# Tuning a minibinder against a bacterial beta-lactamase hydrolase-like protein

The target is a bacterial beta-lactamase hydrolase-like protein phosphatase-like domain-containing protein.

Target sequence: MESRMMHVNIMRLACFAAMSTATSGVCTAQRLTGPHSTGSVPAPVALDTRGLFQEKFARVGDDVFISGQPTEQGLRELRAQGVTTVVNLRSPPEMSRVPFDEAALVKELGMEYVYLPMRGTPELPYSPAAVKSFAAAMSGAKGKVLLHCTIAWRASHLWAAYLIQNRDVPVATALEQARMINLMDDMRMDGDRQPVEAFLGRALAEVGHGKR

Starting minibinder: MKTKKDYGIMTDKQIEEFLATIIRNRKNLPEALKKAGFIDQEDLMEFLVEHKLKELLKRLKKAH

A model of the two together, with the target as the first chain:
Amino acid sequence: MESRMMHVNIMRLACFAAMSTATSGVCTAQRLTGPHSTGSVPAPVALDTRGLFQEKFARVGDDVFISGQPTEQGLRELRAQGVTTVVNLRSPPEMSRVPFDEAALVKELGMEYVYLPMRGTPELPYSPAAVKSFAAAMSGAKGKVLLHCTIAWRASHLWAAYLIQNRDVPVATALEQARMINLMDDMRMDGDRQPVEAFLGRALAEVGHGKR
Amino acid sequence: MKTKKDYGIMTDKQIEEFLATIIRNRKNLPEALKKAGFIDQEDLMEFLVEHKLKELLKRLKKAH
């Protein structure tokens, strides 16, 4: 008992020294997933797809990957890197063209599969409900999250909406970060809502003034 | 009128005009995309990726 108490005191001193070392030289863990995520959201880092992801592959912090359609090998590699949740935005007709059963593979690898199909049609809208479902997947994830669609375009718009709605990121910053992934919002559609606005259920101009 | 499915027989000049037509009509982008044979904006973006046309589209947007 005494050696364990002395060990505990030494461990507290070593922990304090290790914490001091961590704060002076080691990247602090800022978790974006799980029930207690509180840190600021870093800008995304573009990664080489290596033929494992269609078009775009990006990392946000240590906890989130955003990409186009993964290959089987891409999913296996992300599982090995600690991904435990896959959020797929592709419609059922789109998934019928994928040459493997993604849901089955994700579950076989021990990951949770969150299927949120959307295409911006009345049947598969971009909506505030989708942002709420994605936020729940983020807060409920036991490890890292993959968010994907075909080419990361839909995923980038959803990510921007999540940053604005759930992480209190200013609109301009959220759009800039999503453009680093694949938010190609430079084709203006007069009279139509931008996908981000459809996800928020309101105009972007209203967010900064109406949000409390 | 040329559409998405005619791509394989278009010359470079025809491809340029095909995309320019969509850009010129972007005030009603859903209609312009439909007339060009695209389901939606994402279908266009996937087409640009597949055929390596993103830089051409950027240049045409500046011109129009």
């Amino acid at each position: 008992m005494e050696s364990r108490m002395m060990h505990v005191n030494i461990m507290r001193l070593a922990c304090f020294a290790a914490m001091s070392t961590a704060t002076s030289g080691v990247c602090t863990a800022q978790r974006l997933t799980g029930p207690h995520s509180t840190g600021s959201v870093p800008a995304p880092v573009a990664l080489d797809t290596r033929g494992l992801f269609q078009e775009k592959f990006a990392r946000v912090g240590d906890d989130v990957f955003i990409s186009g359609q993964p290959t089987e090998q891409g999913l296996r590699e992300l599982r090995a890197q600690g991904v435990t949740t896959v959020v797929n935005l592709r419609s059922p007709p789109e998934m019928s063209r994928v040459p493997f059963d993604e849901a089955a593979l994700v579950k076989e690898l021990g990951m949770e599969y969150v299927y949120l199909p959307m295409r911006g049609t009345p049947e598969l809208p971009y909506s505030p409900a989708a942002v709420k479902s994605f936020a729940a997947a983020m807060s409920g994830a036991k490890g890292k999250v993959l968010l994907h669609c075909t080419i990361a375009w839909r995923a980038s718009h959803l990510w921007a909406a999540y940053l604005i709605q759930n992480r209190d990121v200013p609109v301009a910053t959220a759009l800039e970060q999503a453009r680093m992934i694949n938010l190609m919002d430079d084709m203006r559609m007069d009279g139509d809502r931008q996908p981000v606005e459809a996800f928020l259920g309101r105009a972007l101009a209203e967010v900064g003034h109406g949000k409390r | 009128m040329k559409t998405k499915k005619d791509y394989g027989i278009m010359t470079d000049k025809q491809i340029e005009e095909f995309l320019a037509t969509i850009i010129r009509n972007r005030k009603n982008l859903p209609e312009a995309l439909k007339k060009a044979g695209f389901i939606d904006q994402e279908d266009l973006m996937e087409f640009l990726v597949e055929h390596k046309l993103k830089e051409l589209l950027k240049r045409l947007k500046k011109a129009h």

Every structure and every effect on binding described here is computed, not measured.

## The central helix and nearby loops

The starting binder is the first incumbent, the design to beat. Its M45 rests against target M184, its V49 touches target E55, and its K54 forms a salt bridge with that same glutamate. Would binding stay the same with M to V at position 45, V to N at position 49 and K to R at position 54?

Prediction: No, it falls sharply, and the binder has no reliable placement on the target. Shorter or more polar side chains at 45 and 49 may weaken packing, but the mutations cannot be judged separately.

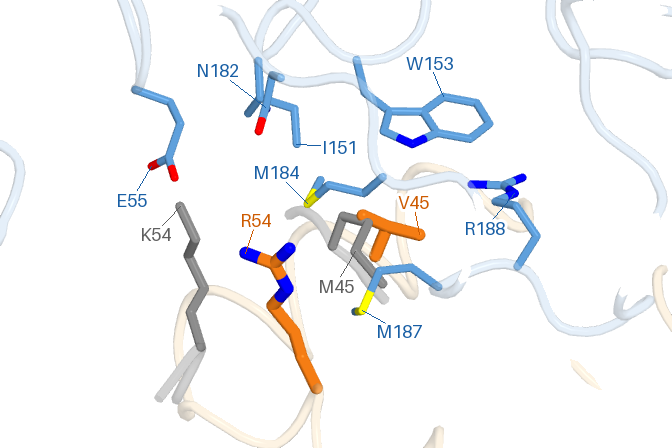
M to V at position 45 and K to R at position 54, with old side chains gray, new ones orange and target residues, including E55, M184 and M187, blue. Each close-up shows one of several predicted models, with close polar atoms joined by dashes; a bond that most other predictions lack is treated as absent in the text.

Binder D40, in the loop just before the central helix, makes a salt bridge with target R119. Is D to P at position 40 tolerated without loss of affinity?

Prediction: No, much affinity is lost, and the bound arrangement is uncertain. Proline removes the charge and restricts the backbone, and either could matter.

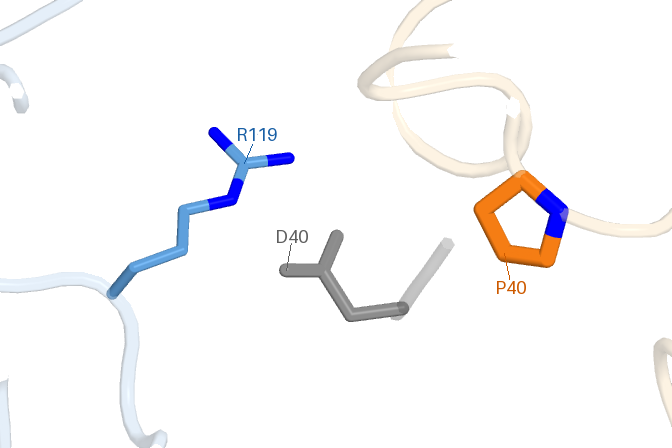
D to P at position 40, overlaid on the incumbent's pose beside target R119.

Binder K27 sits in another loop and has no lasting contact with the target. Does K to F at position 27 compromise recognition?

Prediction: Yes, severely, and no convincing complex forms in the model. The original contacts do not explain this.

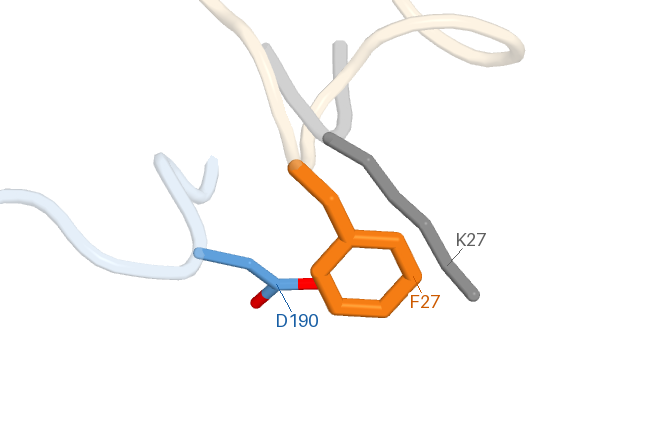
K to F at position 27, overlaid on the incumbent's pose near target D190.

On the central helix, binder D43 only grazes target R119. If D to V at position 43 were the only difference, would binding hold steady?

Prediction: No, it drops steeply, leaving the binder's position unclear. Aspartate often stabilizes the start of a helix, while valine favors helices poorly, so the cost may lie in the binder's own structure.

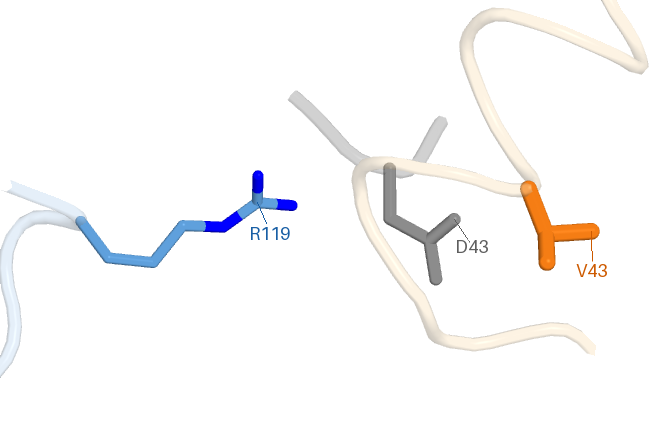
D to V at position 43, overlaid on the incumbent's pose beside target R119.

## Around target M187 and M189

On the binder's last helix, L57 leans against target M187. Can the binder take L to F at position 57 without losing affinity?

Prediction: Yes, and affinity even improves. F57 reaches both M187 and M189 of the target. Elsewhere, binder R26 now meets target M189, and binder M45 meets target M187. Flexible methionines pack well around aromatic rings, so the larger side chain probably fills this patch better. This design becomes the incumbent.

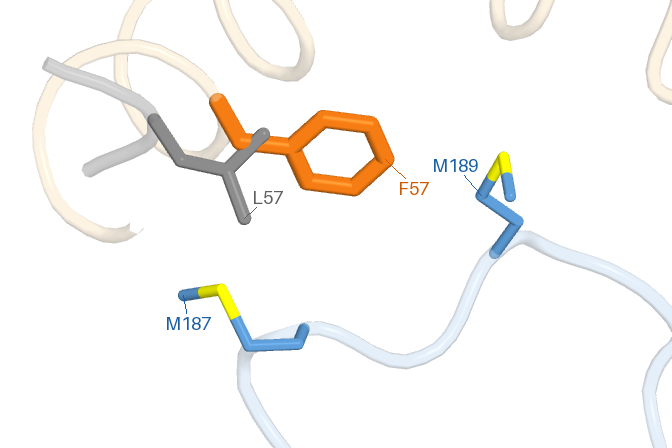
L to F at position 57, with target M187 and M189.

Binder F57 now lies against those methionines, while Q41 only brushes target R188, M189 and D192, and binder D43 skims target R119. Does combining Q to F at position 41, D to P at position 43 and F to L at position 57 compromise recognition?

Prediction: Yes, badly, with no dependable bound structure. Returning to leucine presumably gives up the previous gain, and proline may disturb the central helix, but each mutation's share is unknown.

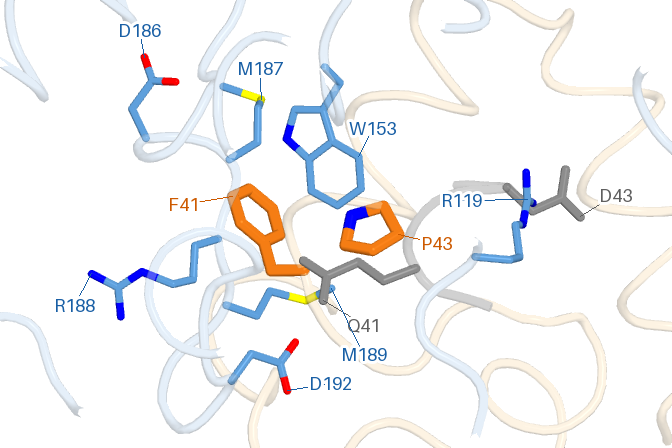
Q to F at position 41 and D to P at position 43, overlaid on the incumbent's pose near target R119, W153 and M189.

Binder K61 hydrogen-bonds to the backbone of target D186 and R188 and lies along target M187. With K to I at position 61 alone, would binding be unchanged?

Prediction: No, it decreases. I61 still touches target M187, and binder K58 gains packing against target D186, but isoleucine cannot make lysine's hydrogen bonds. Their loss may be what costs this particular design.

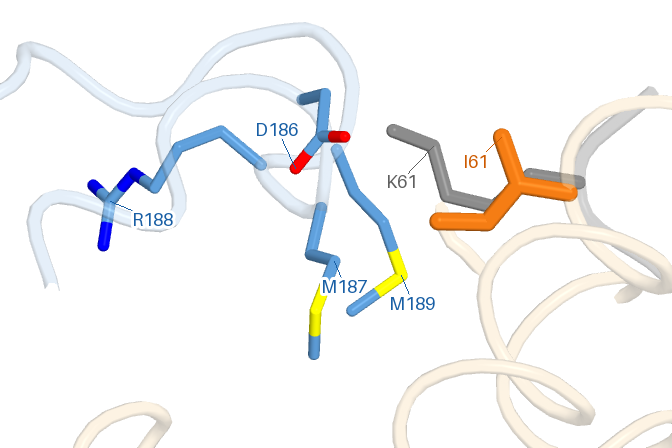
K to I at position 61, with target D186 through M189.

An aromatic ring can also stand in for that lysine beside target D186, M187 and R188. Is K to Y at position 61 tolerated with affinity intact?

Prediction: No, the loss is large. Y61 hydrogen-bonds to the backbone of target R188 and packs against target R188 and M189 instead of M187. Farther off, binder Q41 gains contact with target W153, and binder E42 loses its hydrogen bond to target Y126. The bulky ring may shift how the whole binder sits.

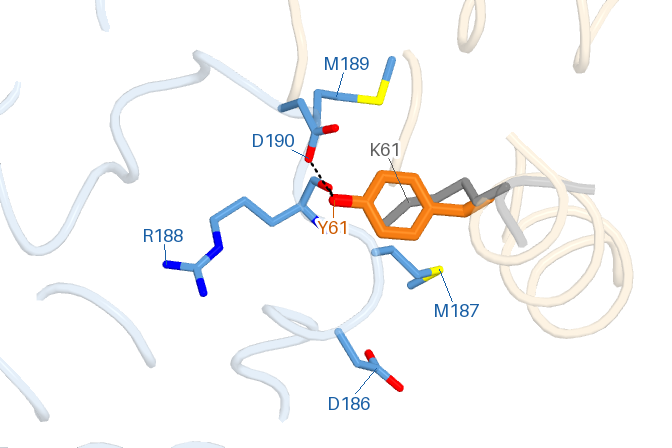
K to Y at position 61, with target D186 through D190.

## Across the two contact helices

Binder E42 forms salt bridges with target R119 and R154, touches target W153 and hydrogen-bonds to target Y126. Binder V49 nestles among target E55, I151 and M184, and binder K61 holds the target's backbone. Does recognition suffer with E to D at position 42, V to S at position 49 and K to L at position 61?

Prediction: Yes, greatly. D42 keeps target Y126 and W153 but loses the salt bridges. Binder S49 trades its packing for a hydrogen bond to target E55, and binder L61 touches target M187 and M189 without hydrogen bonding. Shorter reach at 42 and 49 is a plausible cause, though neither mutation is isolated.

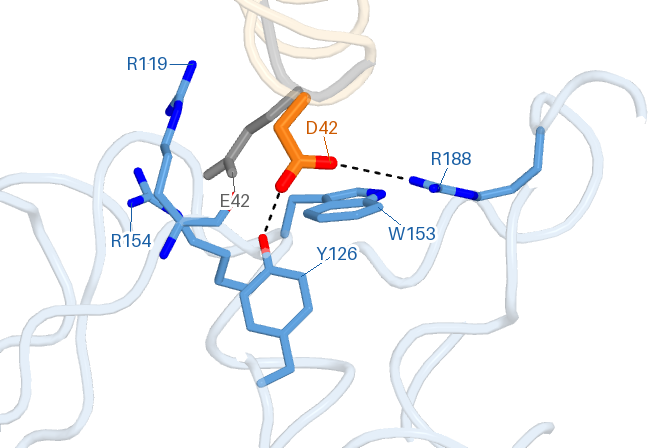
E to D at position 42, with target R119, Y126, W153 and R154.

Binder L29 contacts target M189, binder Q41 lightly touches the same loop, and binder K61 bonds to the backbone of target D186 and R188. Would binding remain the same after L to K at position 29, Q to Y at position 41 and K to W at position 61?

Prediction: No, it is far weaker, despite new contacts. Binder K29 forms a salt bridge with target D192, binder Y41 meets target W153 and M189, and binder W61 covers target M187 through M189. However, binder M45 and K54 lose target M187, and binder F57 loses target M189. The additions may displace more valuable packing.

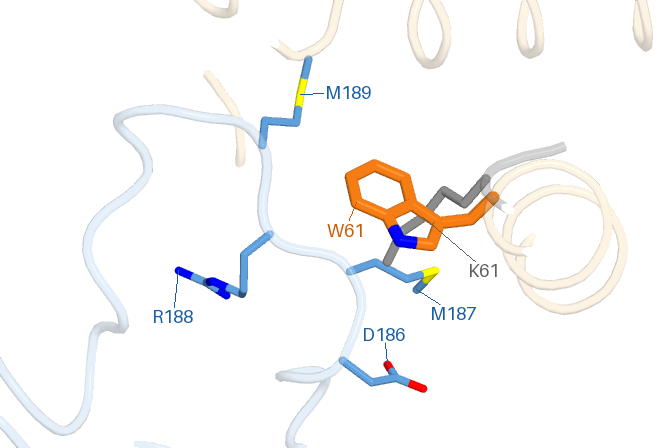
K to W at position 61, with target D186 through M189.

The incumbent's F57 spans target M187 and M189. Is F to M at position 57 accepted at no cost in affinity?

Prediction: No, affinity falls a long way. M57 retains only target M187, and binder K54 loses its contact with that residue. Leucine also misses target M189, which suggests that the ring's shape matters beyond being hydrophobic.

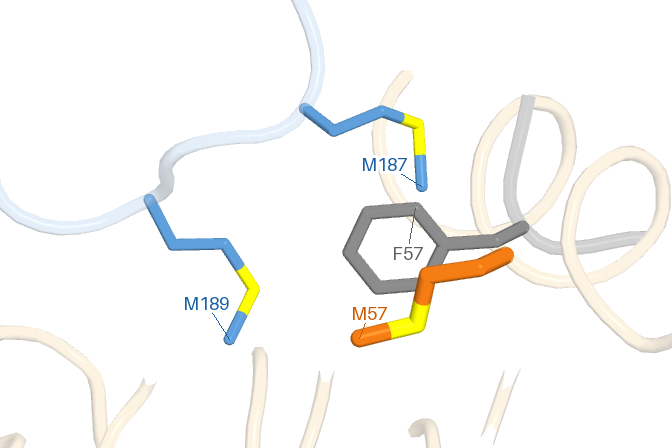
F to M at position 57, with target M187 and M189.

Binder K54 and K58 form salt bridges with target E55 and D186 respectively, and binder K61 bonds to the target's backbone. Each also touches target M187. Do K to I at position 54, K to N at position 58 and K to E at position 61 together impair recognition?

Prediction: Yes, heavily, and no trustworthy binding geometry emerges. Removing positive charges and adding a negative one probably makes this helix a poor match for the acidic residues opposite.

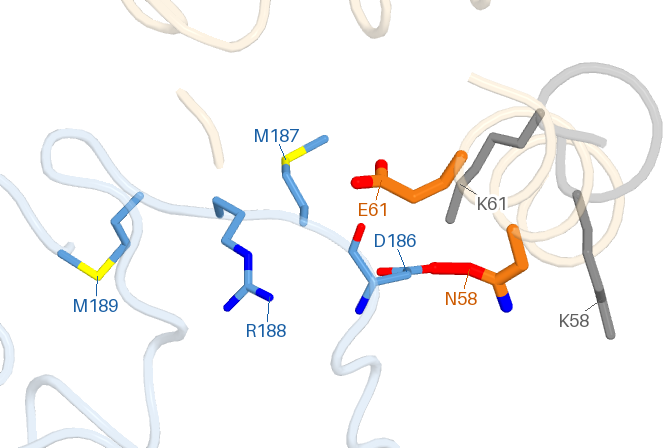
K to E at position 61 and K to N at position 58, overlaid on the incumbent's pose near target D186 through M189.

## Around target R119 and R154

Binder E46 pairs with target R119 and R154 and rests on target T150 and I151, though it also lies near the like charge of target E94. If E to N at position 46 were the sole mutation, would binding stay level?

Prediction: No, it declines sharply, and the binder cannot be placed with confidence. Attraction to the arginines likely outweighs any repulsion, and the shorter, neutral asparagine gives it up.

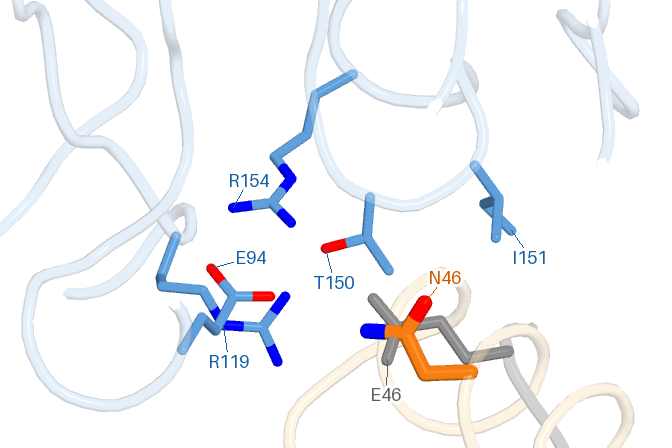
E to N at position 46, overlaid on the incumbent's pose among target E94, R119, T150, I151 and R154.

Binder I22 just brushes target M189, and binder D40 pairs with target R119. Binder E42 has its salt bridges to target R119 and R154, plus contacts with target Y126 and W153. Are I to V at position 22, D to E at position 40 and E to W at position 42 tolerated without loss of affinity?

Prediction: Yes, and affinity improves greatly. W42 packs against target E94, R119, W153 and R154 and hydrogen-bonds to the backbone of R119. Binder E40 touches target G120 and hydrogen-bonds to target Y126, while binder V22 stays marginal. Binder I23, L29 and I39 gain contacts with target M189, D192 and R119 respectively.

The salt bridges from positions 40 and 42 disappear, as does the one between binder E46 and target R119. Tryptophan's broad face suits arginine and aromatic neighbors and may more than compensate, but the credit belongs to the mutations as a set. All three join F57 in the new incumbent.

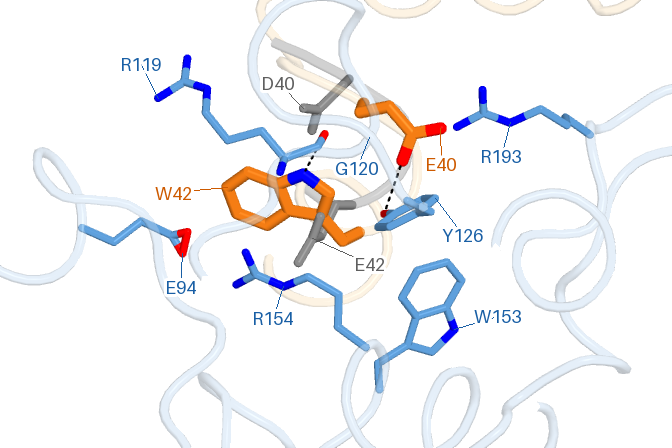
E to W at position 42 and D to E at position 40, with target E94, R119, G120, Y126, W153 and R154.

## Behind the interface and along the methionine patch

Binder I15 lies in a helix and makes no persistent contact with the target. Does I to K at position 15 compromise recognition?

Prediction: Yes, strongly. K15 makes no steady contact either, so the interface offers no explanation. A charge here might disrupt the binder's own hydrophobic packing.

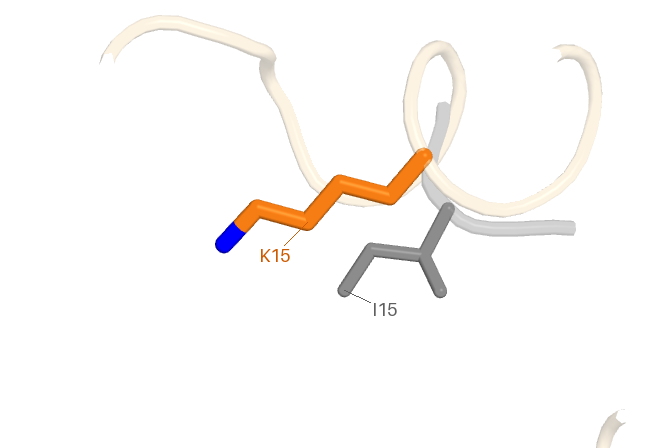
I to K at position 15, with no target residue near enough to draw.

Binder M45 fits against target W153, M184 and M187. Would binding be the same with only M to I at position 45?

Prediction: No, it is much weaker. I45 touches the same residues, although binder K61 loses its packing with target M187. A stiff, branched side chain may fit less well than flexible methionine, an idea consistent with the earlier design carrying valine here.

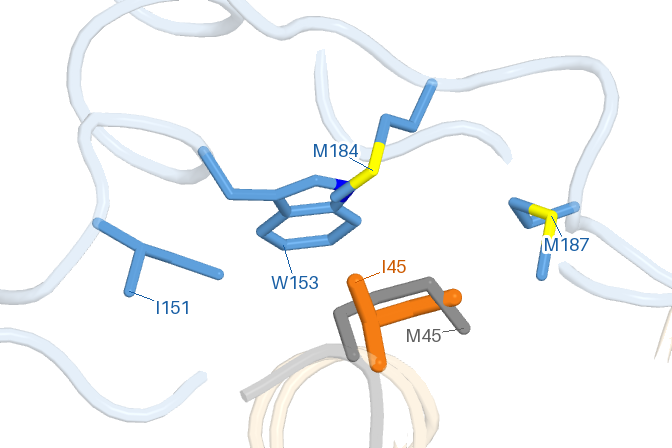
M to I at position 45, with target I151, W153, M184 and M187.

In this incumbent, K61 bonds to the backbone of target D186 and R188 and touches target M187 and M189. Is K to L at position 61 tolerated without losing affinity?

Prediction: Yes, affinity is about unchanged, and the incumbent stays. L61 keeps only target M187, while binder V22 replaces I23 against target M189. Lysine's hydrogen bonds appear dispensable here. The contrast with isoleucine could reflect leucine's better fit in a helix or the mutations added since.

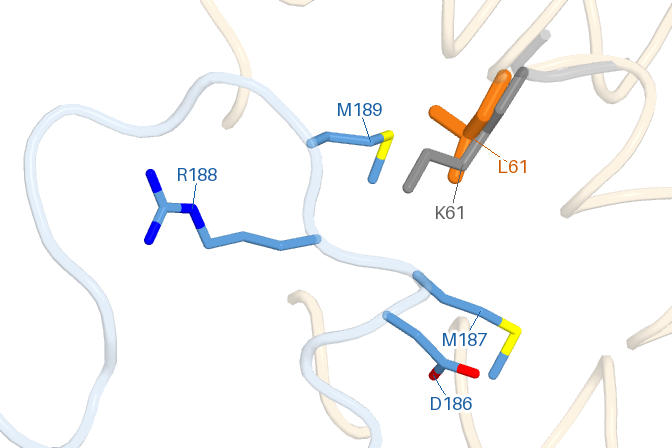
K to L at position 61, with target D186 through M189.

## What the target wants from a binder

The best design of the series carries I to V at position 22, D to E at position 40, E to W at position 42 and L to F at position 57. It is predicted to bind far better than the start, with a confidently modelled interface.

Final sequence: MKTKKDYGIMTDKQIEEFLATVIRNRKNLPEALKKAGFIEQWDLMEFLVEHKLKELFKRLKKAH

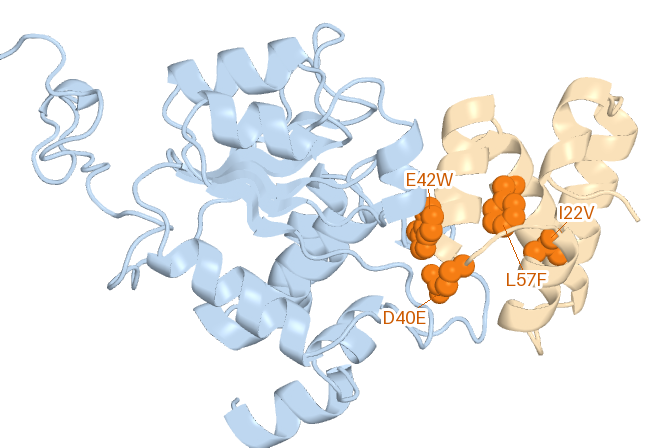
The whole final complex, with the target pale blue, the binder pale orange and side chains that differ from the start as orange spheres.

The predictions favor close packing on two target patches. At the target's methionines, they prefer binder F57 to leucine or methionine, and flexible M45 to isoleucine. Around target R119, W153 and R154, they favor binder W42 with E40, tested only together and alongside V22. Binder E46, paired with target R154, does best left acidic.

The favored design also keeps V49 against target I151 and M184, and lysines at 54 and 58, though these positions change only in combinations. Position 61 accepts lysine or leucine in the final setting, while designs with aromatic rings there fare poorly.

Finally, the predictions argue against proline at 40, valine at 43, phenylalanine at 27 and lysine at 15. At the last three positions the original residue has little or no contact with the target, so a residue is not free to change just because it looks idle at the interface.